# Reading a Binding Surface, One Change at a Time

The surface we cover is mostly greasy and aromatic, with positive charges scattered through it. It belongs to the target, a Peptidase M60 domain-containing protein from the springtail Allacma fusca. Our binder is a 70-residue protein of three helices. Its structures and the binding effects reported here are computed, not measured: plausible, but still only predictions.

Target sequence: MTPESYKVAVSEYISTGLDFNYWKSEPFLALMTYVQLQRAYGRTAFKQVFAKYRALPEEERPRNDQQKIDMWMTMFSRTVGEDLSSFLISWGHPVTDEARNSISDLPGSGLSMSDLLNH

Starting binder sequence: MITIKEFLDIAAEAFFYDNGSPDLDDEEEKEEIKKSLKKFVEKILKAVDADEDEDVDEVLRRADEKEENE

Computed backbone of the complex, before any changes:
């Protein structure tokens, strides 16, 4: 079944054990991850993050998948002033401890994937 | 308030930076991602008789209610 309900899609994802390859293959999961960010911070936050990516000097650009994953977390976190590592981990993003520590001075966001199921 | 159309643009670029190719200049991949997301969202829009100019949260709420209520 191709669900039209995000609750069904998220429940299926949980059943995979939060397999990040599954997240990458299912557009609805990415859409809902970004819906939660949009609800919390607005479209302006995304536009600011995108501007930072477009301004990256060549030597600072991510070189592999792990660096992309880590940079998305740190860039968004610094842009909104809240540590989003727990939120992205709740969505199965395999961020490194090094990346989390680099923004640990920020207050935690309180967001979680589970907010979609409990509220 | 953000429309489905506006949100699809944002989500595609977000996914590209979050999980796409490390080549940040790969505009073709950005467009491929947008087409894939749009194709999926069109299924949801049809299910609730909505269009891309409607609010994302309202469309998602209707889709969730429809599946619960059958």
């Amino acid at each position: 079944m191709t669900p039209e309900s995000y609750k069904v899609a998220v429940s299926e994802y949980i059943s995979t054990g939060l397999d990040f390859n599954y997240w990458k293959s299912e557009p609805f999961l990415a859409l809902m991850t970004y819906v939660q960010l949009q609800r919390a911070y607005g479209r302006t936050a995304f536009k600011q993050v995108f501007a930072k990516y477009r301004a990256l000097p060549e030597e600072e650009r991510p070189r592999n998948d792990q660096q992309k994953i880590d940079m998305w977390m740190t860039m968004f976190s610094r842009t909104v002033g809240e540590d989003l590592s727990s939120f992205l981990i709740s969505w199965g993003h395999p961020v490194t401890d090094e990346a989390r520590n680099s923004i640990s001075d920020l207050p935690g966001s309180g967001l979680s994937m589970s907010d979609l199921l409990n509220h | 308030m953000i429309t489905i159309k506006e949100f699809l643009d944002i989500a595609a670029e977000a996914f590209f930076y979050d999980n796409g190719s490390p080549d940040l200049d790969d505009e073709e991949e950005k467009e491929e991602i947008k087409k894939s997301l749009k194709k999926f969202v069109e299924k949801i829009l049809k299910a609730v008789d909505a269009d891309e100019d409607e609010d994302v949260d309202e469309v998602l709420r209707r889709a969730d209610e429809k599946e619960e209520n059958e």

Which target residues matter at the outset? Binder helix 1 lies against Leu31, Tyr34, Phe46, Phe50 and Trp72. Helices 2 and 3 meet Pro27 and Phe28, while the loop after helix 1 runs past Lys68 and Arg61. Each variant below is built from the current lead, and it takes over only if it is predicted to bind better.

## 1. A11V, D18E, D23S, A63H

Is the variant with A11V, D18E, D23S and A63H worth pursuing for binding? In the starting binder, Ala11 on helix 1 only grazes the target's Leu31 and Tyr34. Asp18, further along that helix, hydrogen-bonds to Tyr34 and His93 and rests against Trp72. Asp23, in the loop, has no steady contact, and Ala63 on helix 3 sits against Glu4.

Result: Yes, it is predicted to bind better, and it becomes the current lead. Val11 now lies firmly against Leu31 and Tyr34. Glu18 keeps all of Asp18's contacts, and Ser23 still touches nothing. His63 hydrogen-bonds to the backbone of Pro3 and reaches Phe28. Extra side-chain size at 11 and 63 probably helps, but the four changes arrive together, so none can claim the credit.

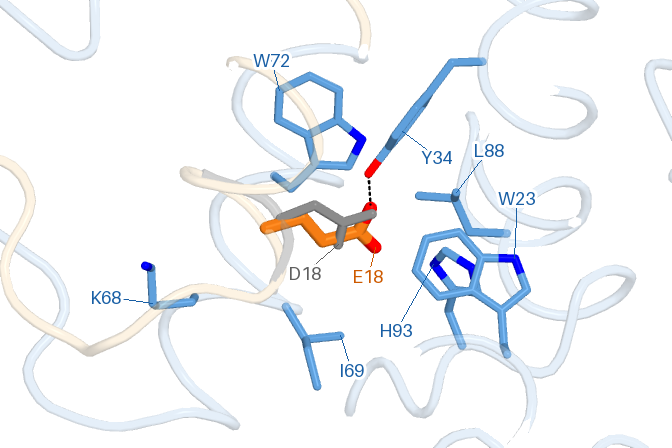
Close-up of D18E, with the old side chain gray, the new one orange and target residues including Tyr34, Trp72 and His93 blue. Dashes in these pictures mark polar contacts in a single prediction; the text goes by what most predictions agree on, which may be fewer bonds.

## 2. E6K, I10V, Y17M, E18V

Is the variant with E6K, I10V, Y17M and E18V predicted to bind the target more strongly? All four positions are on helix 1. Glu6 forms a salt bridge with the target's Arg43, and Ile10 lies against Arg43, Phe46 and Phe50. Tyr17 covers Phe50, Tyr53 and Trp72, while Glu18 hydrogen-bonds to Tyr34 and His93 beside Trp72.

Result: No, it appears to bind far more weakly in the prediction, and the lead stays. Lys6 places a positive charge near Arg43, Val10 loses Arg43, and Val18 keeps only Trp72. Met17 holds its predecessor's contacts. Like charges and lost hydrogen bonds are plausible causes, but the group cannot separate them.

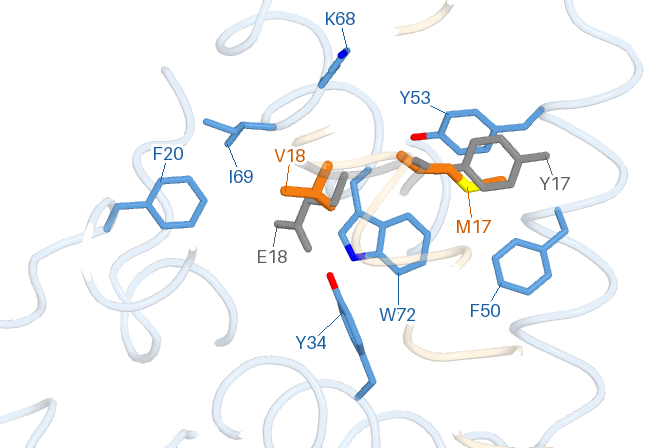
Close-up of E18V and Y17M, with target residues including Tyr34, Phe50, Tyr53 and Trp72.

## 3. F40R

Is the F40R variant a weaker or stronger partner for the target? Phe40, on helix 2, lies against Pro3, Pro27 and Phe28 of the target.

Result: Weaker, by prediction, so the lead is unchanged. Arg40 gains a salt bridge with the target's Glu26 but keeps only Phe28 from the old greasy set, and the binder's His63 also loses Phe28. The likely lesson is that one new charge pair does not repay the lost hydrophobic contact.

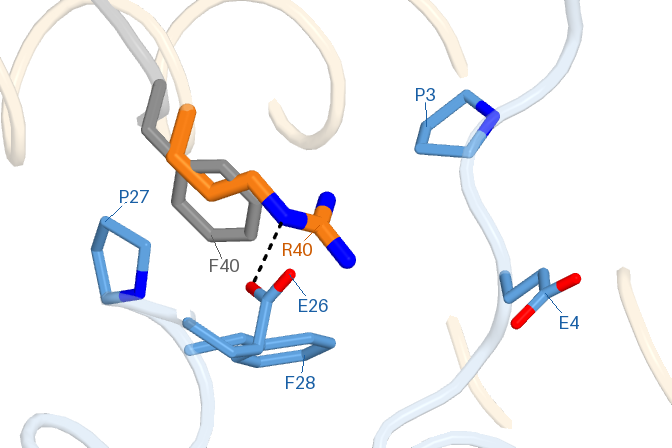
Close-up of F40R, with target residues including Pro3, Glu26, Pro27 and Phe28.

## 4. D25L

Is the D25L variant worth pursuing for binding? Asp25 sits in the loop after helix 1 and forms a salt bridge with the target's Arg61.

Result: No, it is predicted to bind far worse, and it is set aside. Leu25 finds no steady contact. Nearby, Leu24 loses Tyr53 and Arg61, and Ser21 loses its backbone hydrogen bond to Lys68, though Glu67 gains a hydrogen bond to Ser5. The probable reason is charge: leucine cannot pair with Arg61 as aspartate does.

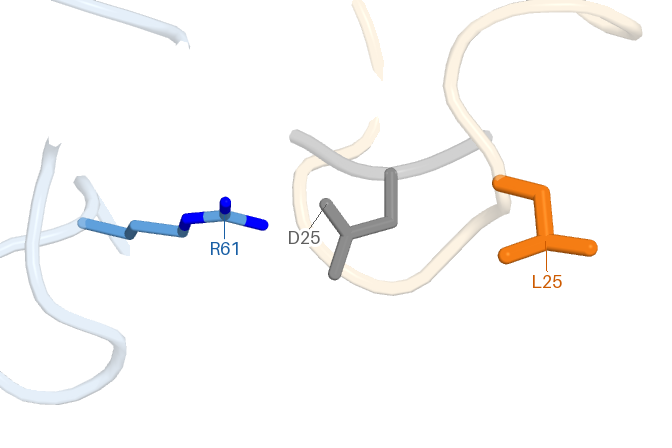
Close-up of D25L, with the target's Arg61.

## 5. I10M

Is the I10M variant predicted to bind the target more strongly? Ile10, on helix 1, rests against the target's Arg43, Phe46 and Phe50.

Result: No, it appears comparable in the prediction, and the lead stays. Met10 keeps both phenylalanines and trades Arg43 for Gln38. Small shifts elsewhere go both ways: Phe15 regains Tyr34, while Ile2 loses Arg43. Both side chains are sizeable and hydrophobic, which probably explains why the swap is tolerated.

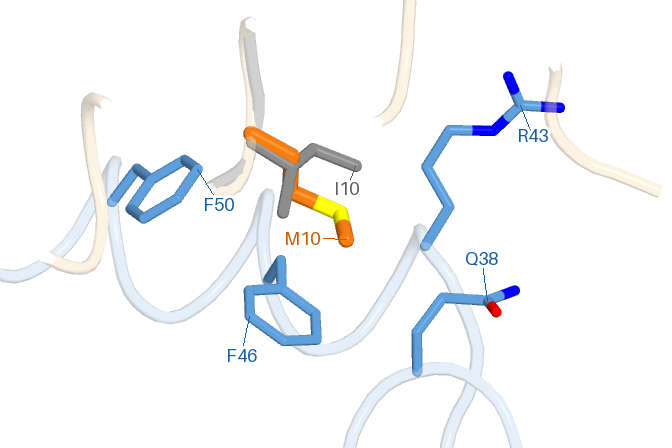
Close-up of I10M, with the target's Gln38, Arg43, Phe46 and Phe50.

## 6. E6P, A14V, E18D, I44A

Is the variant with E6P, A14V, E18D and I44A a weaker or stronger partner for the target? Glu6 pairs with the target's Arg43. Ala14, in the middle of helix 1, fits among Tyr34, Phe46, Phe50 and Trp72. Glu18 hydrogen-bonds to Tyr34 and His93, and Ile44 on helix 2 meets Pro3 and Phe28.

Result: Far weaker, by prediction, and it is not carried forward. The model cannot place this variant reliably on the target, so there are no new contacts to read. Which change does the damage remains open.

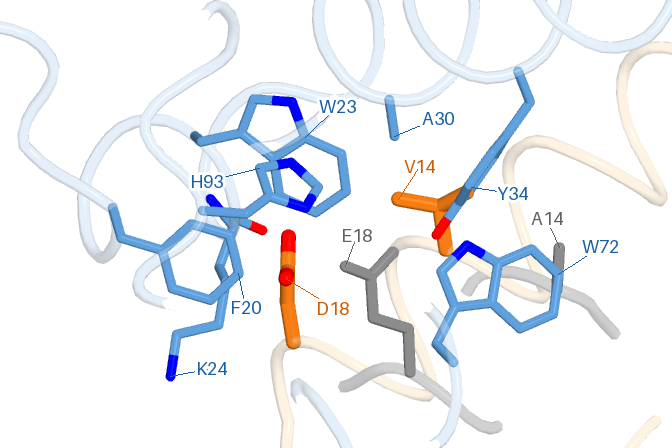
Close-up of E18D and A14V, the variant laid onto the earlier design's pose, with target residues including Trp23, Tyr34, Trp72 and His93.

## 7. I44T

Is the I44T variant worth pursuing for binding? Here position 44 changes alone. Ile44, on helix 2, sits against the target's Pro3 and Phe28.

Result: No, it is predicted to bind far worse, and the lead holds. Thr44 has no steady contact. The loss spreads: Lys43 lets go of Pro3, and His63 loses both its hydrogen bond to the Pro3 backbone and its contact with Phe28. Threonine is smaller and more polar than isoleucine, probably a poor match for this greasy patch.

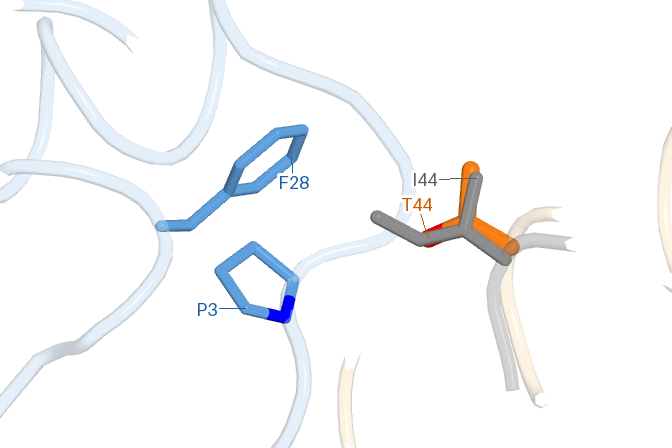
Close-up of I44T, with the target's Pro3 and Phe28.

## 8. E18I, L24I, D57N, E67L

Is the variant with E18I, L24I, D57N and E67L predicted to bind the target more strongly? Glu18 hydrogen-bonds to the target's Tyr34 and His93. Leu24, in the loop, touches Tyr53, Arg61 and Pro62. On helix 3, Asp57 forms a salt bridge with Arg39, and Glu67 lies near Glu4 and Ser5.

Result: No, it appears to bind more weakly in the prediction, and the lead stays. Ile18 gains Phe20, Trp23 and Ile69 but loses both hydrogen bonds. Ile24 keeps only Arg61, and Leu67 only Glu4. Asn57 swaps its salt bridge for hydrogen bonds to Gln38 and Arg39. Lost polar pairing may matter, though the blame cannot be divided.

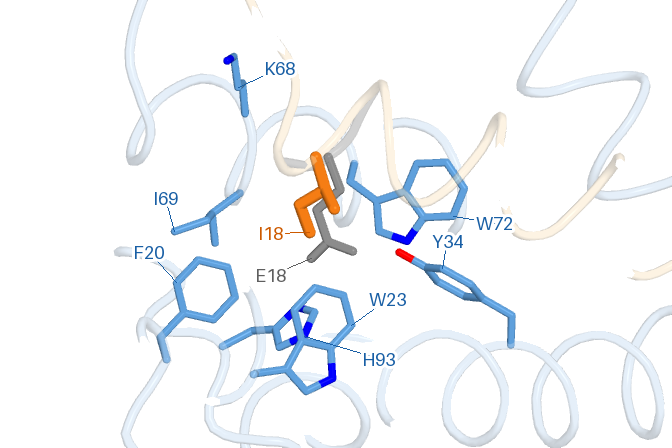
Close-up of E18I, with target residues including Phe20, Trp23, Tyr34, Ile69 and His93.

## 9. L60M

Is the L60M variant a weaker or stronger partner for the target? Leu60, on helix 3, lies against the target's Phe28 and Met32.

Result: Far weaker, by prediction, and the change is dropped. Met60 keeps Met32 but loses Phe28, and Phe40 on the neighboring helix loses Pro3 and Phe28. Both residues are hydrophobic, so greasiness alone is not the issue. Methionine's longer, unbranched side chain perhaps fits less well here.

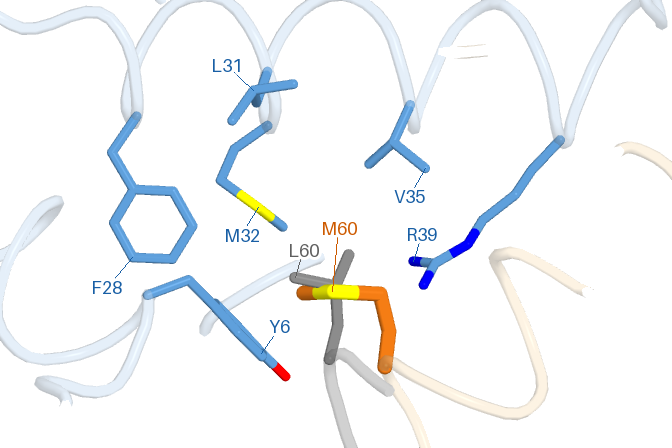
Close-up of L60M, with target residues including Phe28, Leu31, Met32 and Val35.

## 10. E6Q, E13I, A14R, D64N

Is the variant with E6Q, E13I, A14R and D64N worth pursuing for binding? Three acids change: Glu6 pairs with the target's Arg43, Glu13 with Arg54, and Asp64 on helix 3 with Lys7. The fourth residue, Ala14, nestles among Tyr34, Phe46, Phe50 and Trp72.

Result: No, it is predicted to bind far worse, and the lead remains. Again the model gives no dependable placement, so the contacts explain nothing. Removing three negative charges and adding a bulky positive one could each hurt, but this variant cannot tell us which does.

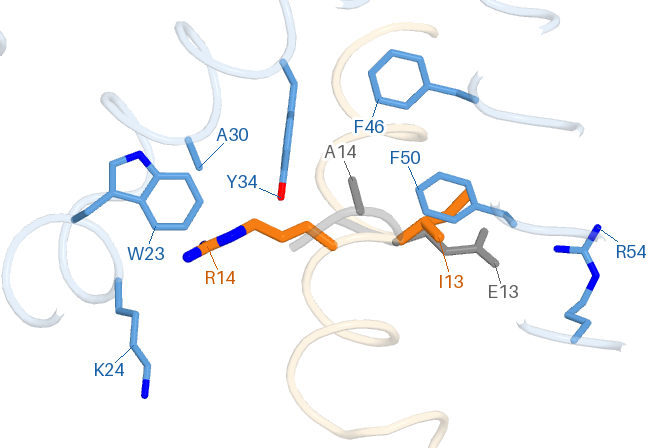
Close-up of A14R and E13I, with target residues including Tyr34, Phe46, Phe50 and Arg54.

## 11. G20D

Is the G20D variant predicted to bind the target more strongly? Gly20, in the loop just after helix 1, makes a hydrogen bond to the target's Lys68 through its backbone. Might an acid do better beside a lysine?

Result: No, it appears to bind far more weakly in the prediction, and glycine stays. Asp20 has only a faint contact with Lys68 and no salt bridge. Ile10 also loses Arg43, and Leu60 loses Phe28. Any side chain is bulkier than glycine's, and that bulk probably disturbs the close backbone contact.

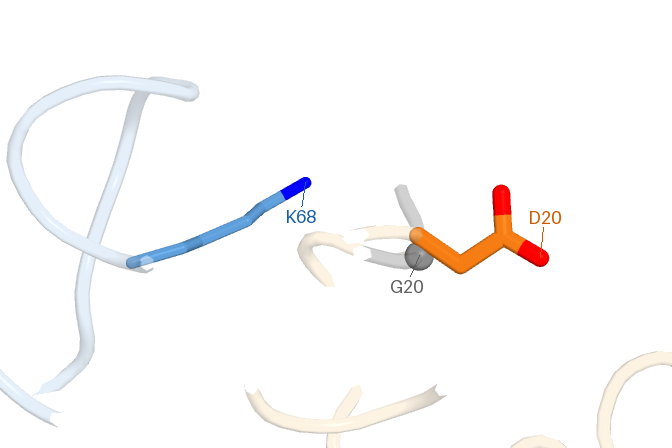
Close-up of G20D, with the target's Lys68.

## 12. E18F

Is the E18F variant a weaker or stronger partner for the target? Glu18 hydrogen-bonds to the target's Tyr34 and His93 and rests against Trp72. Now it changes alone, to an aromatic residue in an aromatic neighborhood.

Result: Far weaker, by prediction, so glutamate stays. Yet Phe18 touches more: Phe20, Trp23, Lys68, Ile69 and Trp72, plus a backbone hydrogen bond to Lys24. What disappears is the hydrogen bonding to Tyr34 and His93, along with Ser21's backbone bond to Lys68. Those polar partners probably go unsatisfied.

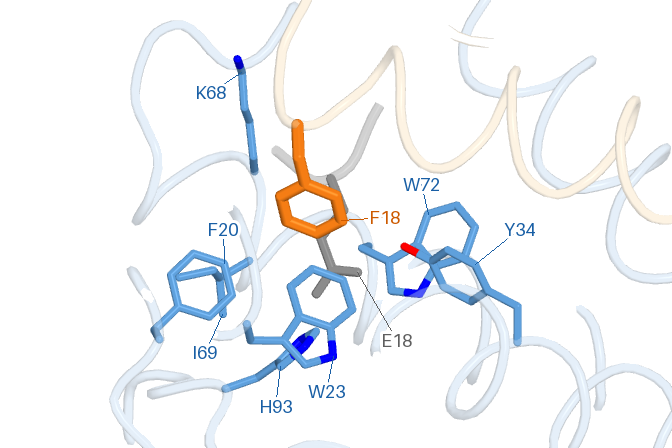
Close-up of E18F, with target residues including Phe20, Trp23, Tyr34, Trp72 and His93.

## 13. K43W

Is the K43W variant worth pursuing for binding? Lys43, on helix 2, lies against the target's Pro3.

Result: No, it is predicted to bind worse, and the lead is unchanged. Trp43 finds no steady contact, and Leu60 loses Phe28. A large aromatic side chain is probably too bulky to settle here.

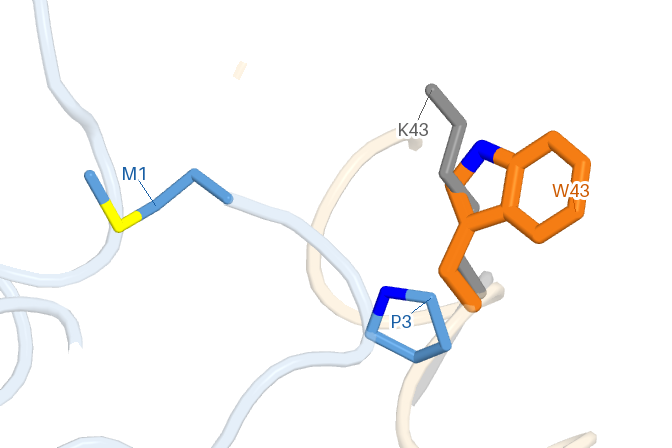
Close-up of K43W, with the target's Met1 and Pro3.

## 14. P22G

Is the P22G variant predicted to bind the target more strongly? Pro22, in the loop after helix 1, sits against the target's Arg63.

Result: Yes, it appears to bind more strongly in the prediction, and it becomes the current lead. Gly22 makes a backbone hydrogen bond to Lys68, while Ser21 gives up its own and Leu24 loses Tyr53. The contact count hardly favors the change, so the reason is tentative: small, flexible glycine may let the loop settle better around Lys68.

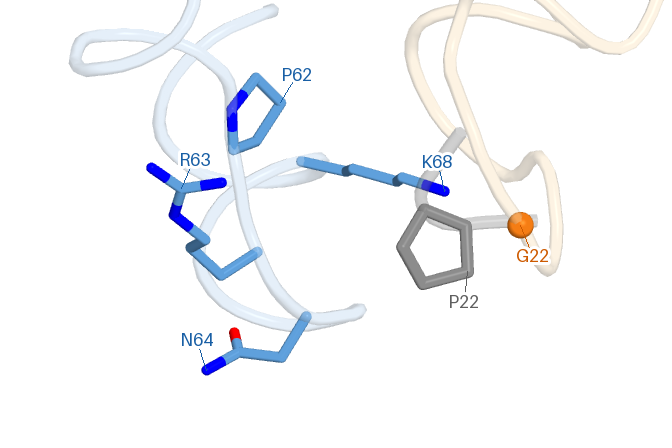
Close-up of P22G, with the target's Pro62, Arg63, Asn64 and Lys68.

## 15. F7R, E18M, D25S, F40W

Is the variant with F7R, E18M, D25S and F40W a weaker or stronger partner for the target? Phe7, on helix 1, covers Leu31, Tyr34, Val35 and Gln38. Glu18 hydrogen-bonds to Tyr34 and His93, Asp25 pairs with Arg61, and Phe40 lies against Pro3, Pro27, Phe28 and Leu31.

Result: Far weaker, by prediction, and the lead stays. Arg7 gains a hydrogen bond to Gln38 but loses Tyr34. Met18 gains Phe20 and Ile69 without the hydrogen bonds, Ser25 touches nothing, and Trp40 keeps only Phe28. Lost charge pairing and lost greasy contact both fit, with no way to rank them.

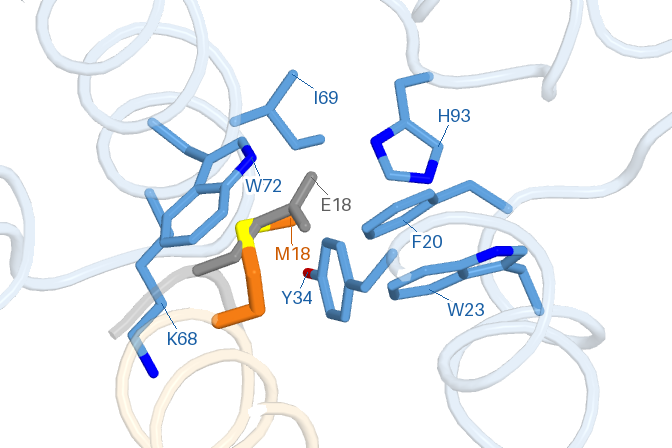
Close-up of E18M, with target residues including Phe20, Tyr34, Ile69, Trp72 and His93.

## 16. E6L

Is the E6L variant worth pursuing for binding? In the current lead, Glu6 forms salt bridges with the target's Arg43 and Lys47.

Result: Not for binding; it is predicted to be about unchanged, and the lead stays. Leu6 still rests against Arg43 but loses both salt bridges, and Met1 loses its backbone hydrogen bond to Arg43. Leucine's hydrophobic contact perhaps offsets the lost charge pairing.

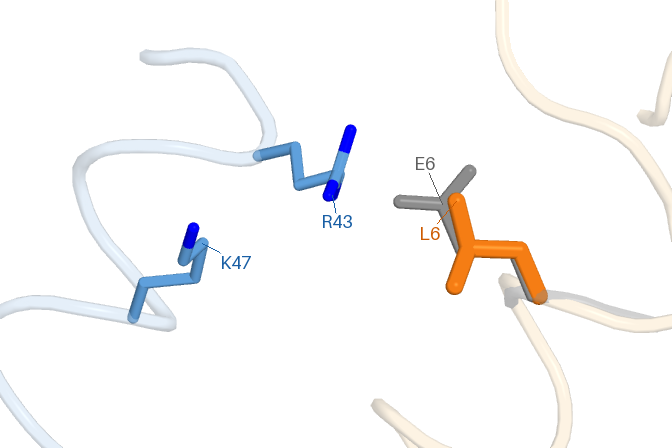
Close-up of E6L, with the target's Arg43 and Lys47.

## 17. F7R, L24E, D57S, D64N

Is the variant with F7R, L24E, D57S and D64N predicted to bind the target more strongly? Phe7 covers Leu31, Tyr34, Val35 and Gln38, and Leu24 meets Arg61 and Pro62. Asp57 pairs with Arg39, and Asp64 with Lys7.

Result: No, it appears to bind far more weakly in the prediction, and the lead stands. Arg7 keeps only Val35 and Gln38, and Glu24 shifts to Arg54 without a salt bridge. Ser57 and Asn64 keep some contact but lose their salt bridges, as does the unchanged Asp25. Weakened charge pairing is a likely contributor, though not a proven one.

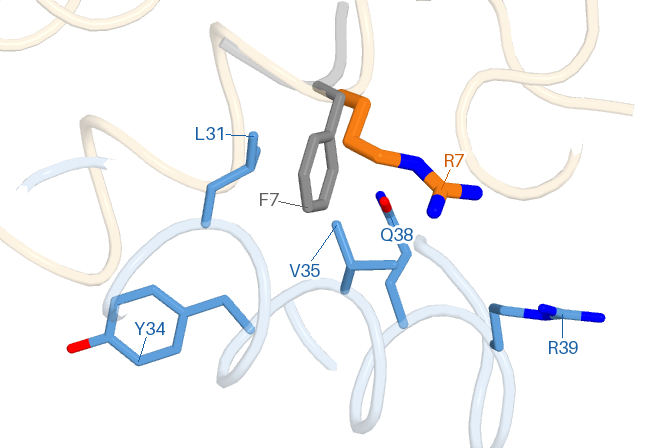
Close-up of F7R, with target residues including Leu31, Tyr34, Val35 and Gln38.

## What this target wants from a binder

The overall best is the lead from variant 14, which carries A11V, D18E, P22G, D23S and A63H. It is predicted to bind far better than the starting design.

Final binder sequence: MITIKEFLDIVAEAFFYENGSGSLDDEEEKEEIKKSLKKFVEKILKAVDADEDEDVDEVLRRHDEKEENE

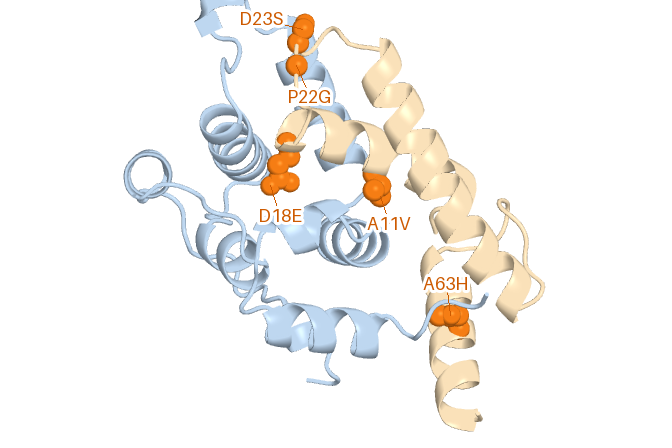
The whole final complex, target pale blue and binder pale orange, with the side chains that differ from the start as orange spheres.

The predictions favor a hydrophobic core with well-placed polar contacts. On helices 2 and 3, keep Phe40, Ile44 and Leu60 against the patch around Pro3, Phe28 and Met32; arginine, threonine and methionine, respectively, each cost binding when tried alone. Position 10 needs a sizeable hydrophobic residue, and isoleucine and methionine serve about equally.

At position 18, keep an acid that can hydrogen-bond to Tyr34 and His93. Phenylalanine fails there alone, and valine, isoleucine and methionine appear only in losing groups. Keep Asp25 opposite Arg61, and keep glycine at 20 and 22, where the loop backbone meets Lys68. Avoid tryptophan at 43.

Not every charge pair matters equally: position 6 accepts leucine as readily as glutamate. Other lessons stay provisional. Arginine at 7 and the loss of the acids at 57 and 64 are seen only in groups that fare worse, while the gains at 11, 18, 23 and 63 come as one package.